Target, a type II toxin-antitoxin system HicA family toxin: MAKCRELLARARVQPASVSFDDVCALAECFGFVLARQRGSHRLYKRSGLRVMMNFQPDHGGMAKTYQVRQLLTAVEQLEGGGGR

Starting nanobody, numbered sequentially along its chain: QVQLQESGGGLVQAGGSLRLSCTTSGLSPNRAKMSWFRQAPGEEREFVGAINWLLDRTDYADSVKGRFTISRDNAKNTFYLQMNSLKTEDTAVYYCAAGDVFARRRPSTYDYWGQGTQVTVSS

Co-folded model of the target and the binder:
């Protein structure tokens, strides 16, 4: 739990500094599960939902910034839409 | 093994305050929606409020908004329900529950439940 909160804080403040492994770990904190890995791409899904997260490493083992932002947007939408 | 245990229930006069605690153990990181429900005799369990521990967001039923506050002690694996300005209609068994980080207000979206603690508000 403490690591997940730290990963989230970093992704919110400095998404460009998030490693590829850390964006995958952050997705897992929110219940996404690795569904497929092809080469350098990892596809994450949540059971019963159509939302998908695709992660691909950038230079130096970093996450692509827009993919970090896509994860954060999906988390916000799931929390906001989950009010019912 | 996941365990949830409520404490702090009791008898209190209307207008009074009470603080409930829920101690947790064994929860995985994605079980981060923690909620209070209540049930009066002959009624269904009613949503009281929730905290999303990862996002630090709270949600409250309209009937308790402004009177009840949910908080978490990061160091103790414990979350609280502070109940102020209590009314006789707040009399119920209060349950803490834990569910998926995106669990909703319905009891069926929660996987783990405590045993309940009685709160009785007298006039």
């Amino acid at each position: 739990m403490a690591k997940c909160r730290e990963l989230l804080a970093r992704a919110r403040v400095q998404p460009a500094s998030v490693s590829f492994d850390d964006v995958c770990a952050l997705a897992e904190c929110f219940g996404f599960v690795l569904a497929r890995q092809r080469g350098s791409h990892r596809l994450y899904k949540r059971s019963g939902l159509r939302v998908m997260m695709n992660f691909q490493p950038d230079h130096g083992g970093m996450a692509k910034t827009y993919q970090v932002r896509q994860l954060l947007t999906a988390v916000e939408q799931l929390e906001g839409g989950g009010g019912r | 093994q996941v365990q949830l245990q409520e404490s702090g229930g009791g008898l209190v006069q209307a207008g009074g305050s009470l603080r409930l605690s829920c101690t947790t153990s064994g929860l995985s990181p994605n079980r981060a929606k923690m909620s209070w429900f209540r049930q009066a005799p002959g009624e269904e369990r009613e949503f009281v409020g929730a905290i999303n521990w990862l996002l630090d967001r709270t949600d409250y039923a309209d009937s308790v908004k402004g009177r009840f506050t949910i908080s978490r002690d990061n160091a103790k694996n414990t979350f609280y329900l502070q109940m102020n300005s209590l009314k006789t209609e707040d009399t119920a068994v209060y349950y803490c529950a834990a569910g998926d980080v995106f669990a909703r207000r319905r009891p069926s979206t929660y996987d783990y439940w405590g045993q309940g603690t009685q709160v009785t508000v007298s006039s």

Every structure and outcome here is a computed prediction, not a laboratory measurement.

Q: Does P29Y+L54P+L55D+R57Y make the starting design a weaker predicted binder?

A: Yes, far weaker, with no reliable pose. In the starting design, CDR2 residues Leu54 and Leu55 both rest on target Phe30, and Arg57 forms a salt bridge with target Glu76. Proline restricts the backbone and aspartate brings charge to a hydrophobic patch, so either could be costly. The starting design remains the reference, the best so far.

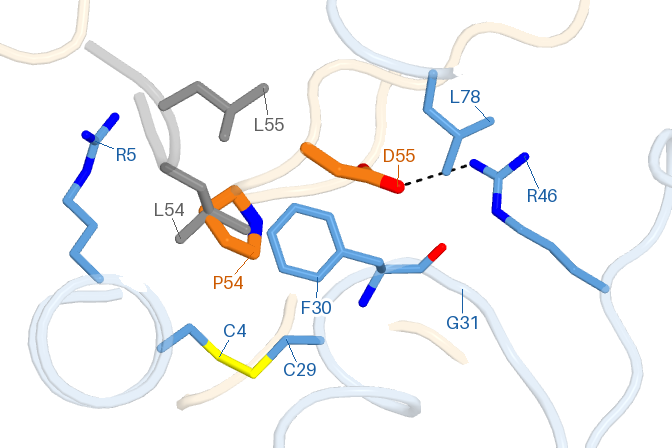
L54P and L55D near target Cys29 and Phe30, with old side chains gray, new ones orange and target residues blue. Each close-up shows one of several predicted models, with close polar atoms joined by dashes; the description keeps to bonds found in a majority of the models.

Q: N30A+R31G+W53H is predicted to impair recognition of the target. True?

A: True, severely. In CDR1, Ala30 loses the contact Asn30 made with target Gly31. The smaller His53 still hydrogen-bonds to target Arg5 but, unlike Trp53, misses target Met1, as Leu54 now does too. Thinner packing may explain the drop.

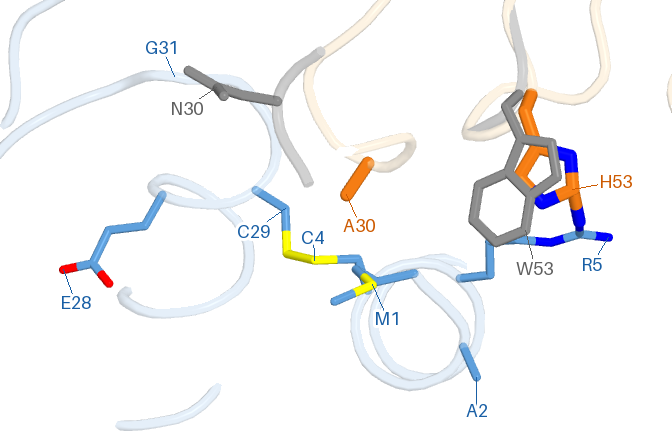
W53H and N30A near target Met1, Arg5 and Gly31.

Q: What does N52D+W53I+L55Y do to predicted binding?

A: It greatly impairs binding, and the placement becomes uncertain. In the reference, Asn52 hydrogen-bonds to target Glu79, an acid that would probably repel aspartate. Isoleucine also removes the Trp53 ring from target Arg5, while tyrosine may crowd Leu55's place against target Phe30, Val75 and Glu79.

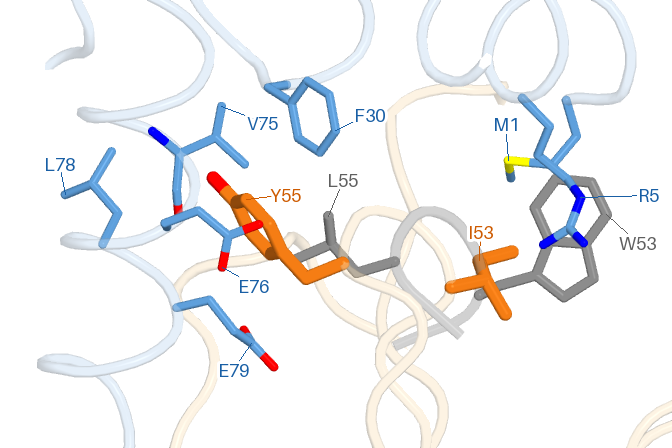
L55Y and W53I laid onto the reference pose, near target Arg5, Phe30 and Glu79.

Q: Briefly, how does S28T+R31S+F102I change modelled binding?

A: It erodes binding sharply. Phe102 in CDR3 lies against target Phe30, Arg46, Val75, Leu78 and Glu79, whereas Ile102 only grazes Leu78. Both are hydrophobic, so the ring's reach and flat shape probably matter. The two CDR1 positions had little contact to lose, though neighboring contacts also shift.

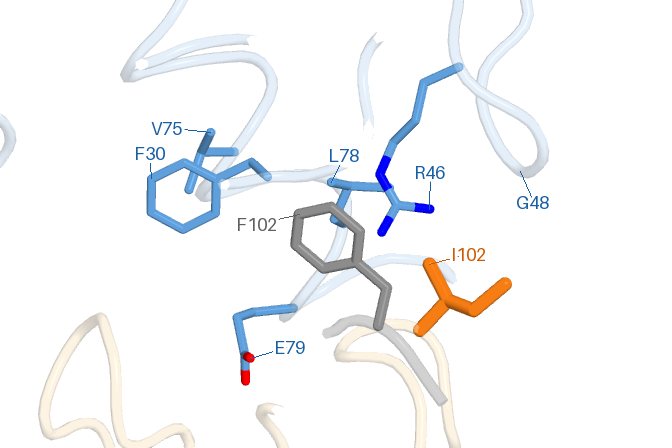
F102I among target Phe30, Arg46, Val75, Leu78 and Glu79.

Q: Is the P29I+L54W+R105S variant expected to bind more weakly?

A: Yes, much more weakly, and it has no dependable pose. Pro29 and Arg105 only skim the target in the reference, but Leu54 sits against target Met1, Cys29 and Phe30. Tryptophan may be too bulky there, although losing proline could also reshape CDR1.

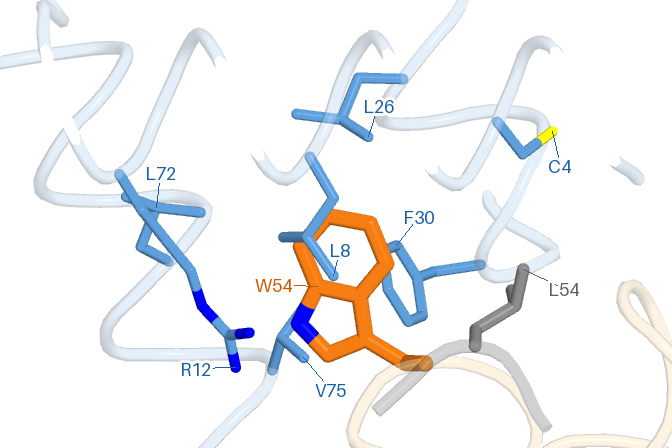
L54W laid onto the reference pose, near target Cys4, Leu8 and Phe30.

Q: True or false: L55F+D100E+F102W would harm predicted recognition?

A: True, by a wide margin, with no trustworthy pose. All three substitutions enlarge a contacting side chain: Leu55 and Phe102 share target Phe30 and Val75, and Asp100 pairs with target Arg46. Similar chemistry may not suffice when two larger rings must share one patch.

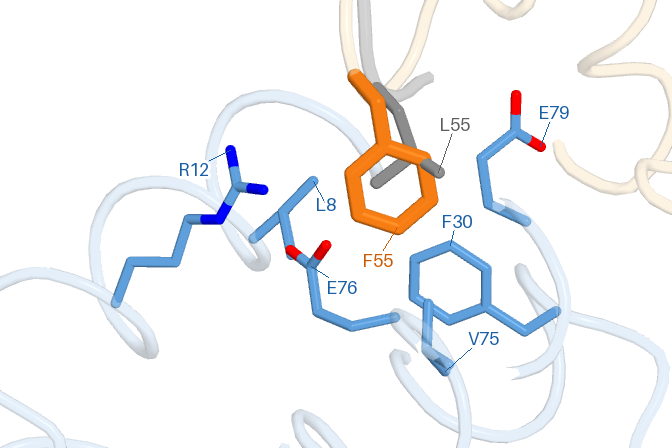
L55F near target Phe30, Val75 and Glu79.

Q: What effect does D100E+S108G+T109E have on computed binding?

A: It leaves binding about the same. Glu100 preserves the salt bridge to target Arg46, so the longer acid can serve here. CDR3 positions 108 and 109 make no lasting contact before or after, and Arg57 gains packing on target Glu79. The reference is unchanged.

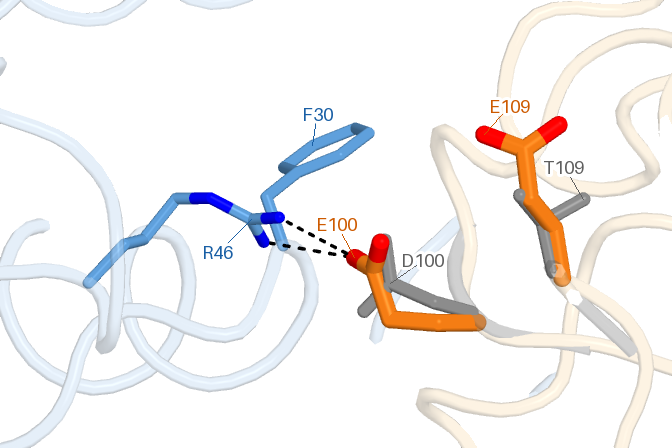
D100E and T109E, with target Phe30 and Arg46.

Q: How does S28N+A32R+M34I+T58I alter predicted binding?

A: It boosts binding, and this variant becomes the reference. The contacts do not explain why: none of the new residues, three in CDR1 and one in CDR2, steadily touches the target, and Trp53 and Leu54 lose target Met1. An effect on loop shape is possible. Met1 now looks dispensable, which weakens the earlier explanation involving His53.

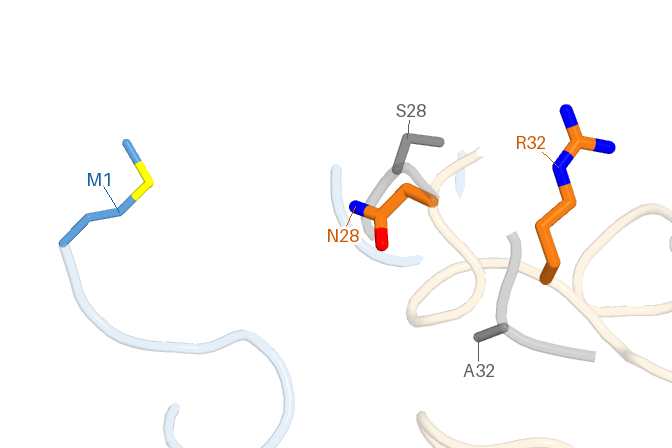
S28N and A32R, with target Met1.

Q: Would N28S+D100E+S108G weaken the new reference's predicted binding?

A: Yes, it is weaker. Glu100 again keeps the salt bridge to target Arg46, and positions 28 and 108 have no persistent contact either way, so the contacts offer no reason. D100E+S108G was tolerated earlier alongside T109E, which suggests that the surrounding sequence or the return to Ser28 matters.

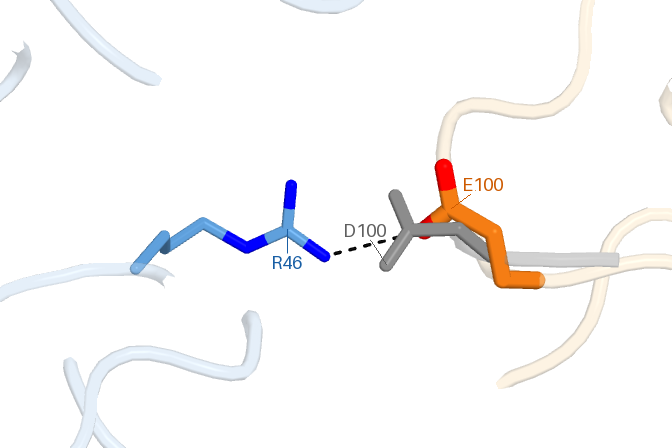
D100E beside target Arg46.

Q: N30D+V101I+T109E is expected to impair recognition. True?

A: Not true; predicted recognition improves, and all three substitutions enter the reference. Val101 only brushes target Phe30 in the previous reference, while Ile101, one carbon larger, packs against it. That closer hydrophobic fit may help, but it is not tested alone. Asp30 and Glu109 make no steady contact. Elsewhere, Arg57 gains packing on target Glu79 and Leu55 loses target Val75.

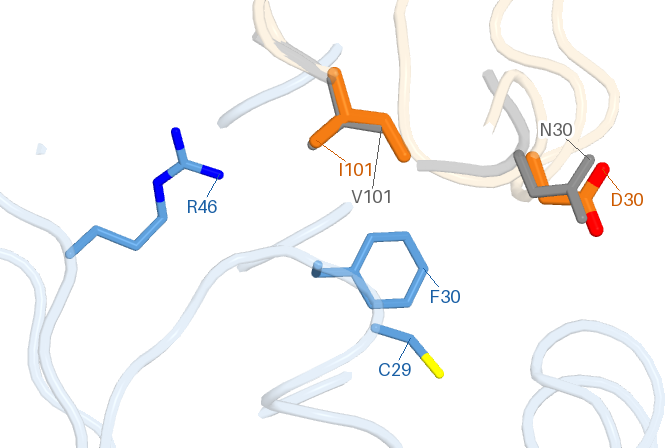
V101I and N30D, with target Cys29, Phe30 and Arg46.

Q: What does L54K+D100E+F102L do to modelled binding?

A: It impairs binding heavily, leaving the pose unresolved. Lysine puts a charge where Leu54 nestles against target Cys4, Arg5, Cys29 and Phe30, and leucine removes the wide-reaching Phe102 ring. These seem likelier causes than Glu100, which has held its salt bridge in other variants.

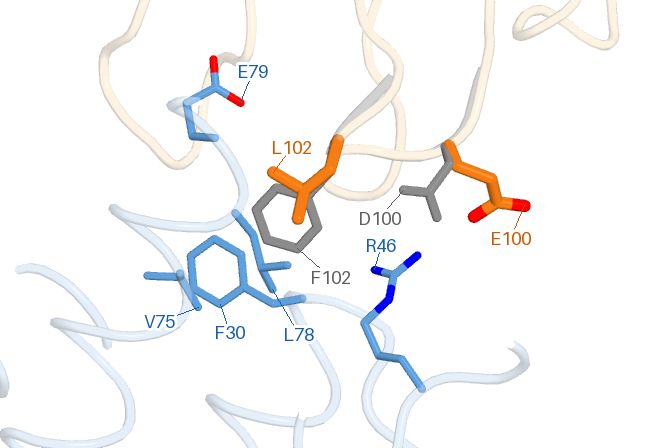
F102L and D100E laid onto the reference pose, near target Phe30, Arg46 and Leu78.

Q: In short, how does L55F+R57F+R104Y affect expected binding?

A: It erodes binding greatly, and no convincing pose emerges. Phenylalanine cannot reproduce Arg57's salt bridge to target Glu76, and tyrosine replaces the Arg104 that rests on target Gly81. L55F again puts a ring where leucine meets target Phe30, consistent with limited room, though the effects cannot be separated.

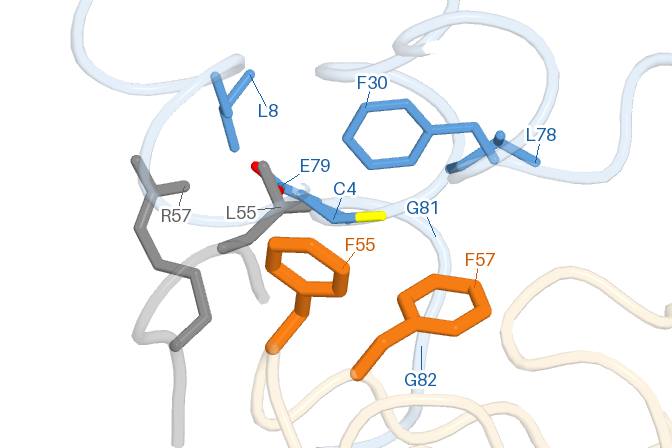
L55F and R57F, with target Leu8, Phe30 and Glu79.

Q: Does R31Y+W53I+I101E+F102Y yield a weaker predicted binder?

A: Yes, far weaker, without a settled pose. In the reference, Arg31 touches target Cys29, Trp53 covers target Arg5, and Ile101 and Phe102 both meet target Phe30. A charge at 101 and a hydroxyl at 102 probably suit that hydrophobic contact poorly.

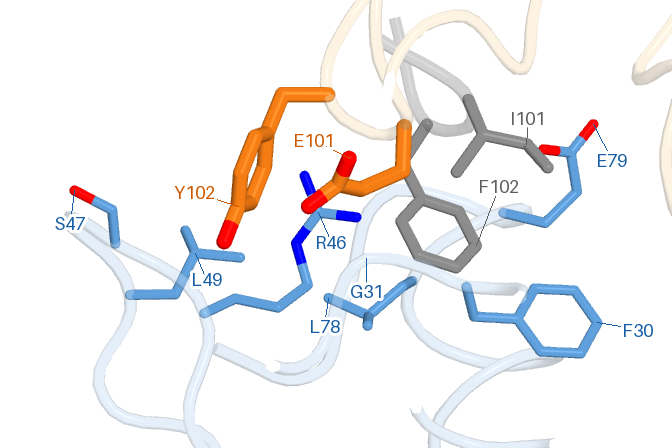
F102Y and I101E laid onto the reference pose, near target Phe30, Arg46 and Leu78.

Q: True or false: R57H+R106G+P107S would reduce modelled recognition?

A: False; recognition improves, and this variant becomes the reference. Arg57 pairs with target Glu76 but also lies near the like charge of target Arg12. The shorter, mostly neutral His57 gives up both interactions and hydrogen-bonds to target Glu79 while still packing on it. Relief of repulsion may outweigh the lost salt bridge. Positions 106 and 107 have no regular contact but could contribute through CDR3 flexibility.

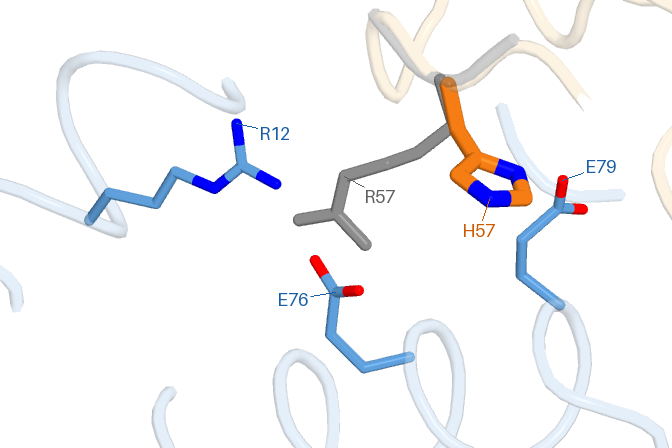
R57H near target Arg12, Glu76 and Glu79.

Q: What is the predicted effect of L54R+D56G+D100G+R104K on binding?

A: Binding is strongly impaired, and no pose is well supported. Arginine brings positive charge to Leu54's largely hydrophobic site, close to target Arg5. Glycine at 100 removes the acid that pairs with target Arg46. Both are plausible costs, whereas Asp56 by now hardly touches the target and Lys104 retains the old charge.

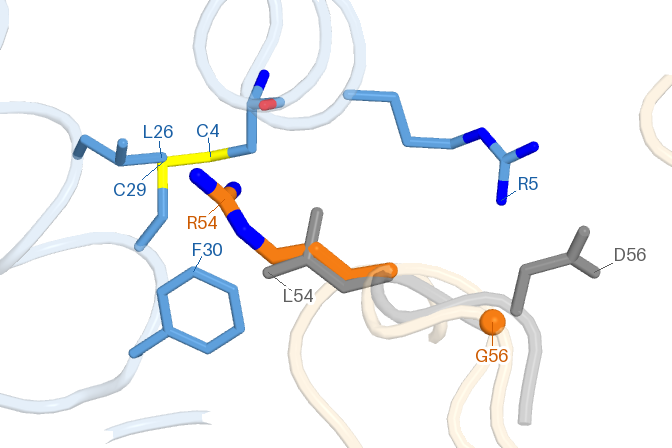
L54R and D56G laid onto the reference pose, near target Arg5, Cys29 and Phe30.

Q: Briefly, what does L54Y+L55N+D56K do to computed binding?

A: It erodes binding steeply, with no clear pose. Both leucines on target Phe30 go, one for a bulky ring and the other for a polar amide. Lys56 may also be repelled by target Arg5.

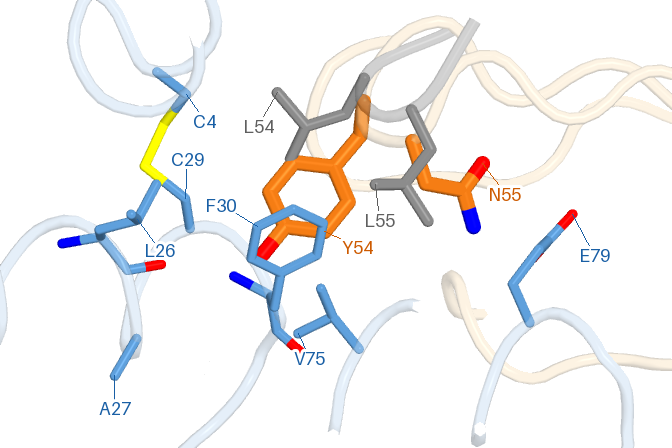
L54Y and L55N laid onto the reference pose, near target Cys29, Phe30 and Glu79.

The best design carries S28N+A32R+M34I+T58I, N30D+V101I+T109E and R57H+R106G+P107S. It has a confidently modelled interface and is predicted to bind far better than the start.

Final sequence: QVQLQESGGGLVQAGGSLRLSCTTSGLNPDRRKISWFRQAPGEEREFVGAINWLLDHIDYADSVKGRFTISRDNAKNTFYLQMNSLKTEDTAVYYCAAGDIFARRGSSEYDYWGQGTQVTVSS

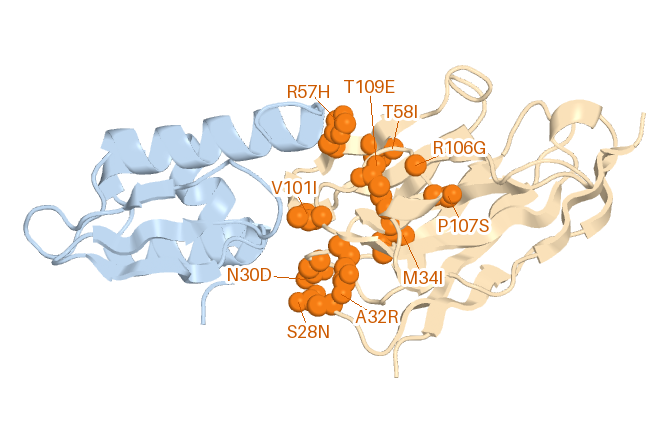
The final complex, with the target pale blue, the binder pale orange and side chains that differ from the start as orange spheres.

The predictions favor a close hydrophobic fit around the target's helical Phe30, supplied by binder Leu54, Leu55, Ile101 and the Phe102 ring, with Trp53 on target Arg5 and Arg31 on target Cys29. Around this core, they favor positive or hydrogen-bonding partners for target Glu79 (Lys33, Asn52 and His57) and an acid at binder position 100 for target Arg46.

They disfavor added bulk, charge or polarity at binder positions 54 and 55, and replacement of Trp53 or Phe102. A positive charge near target Arg12 may also be best avoided. Since substitutions always come in groups, these preferences for individual residues remain inferences.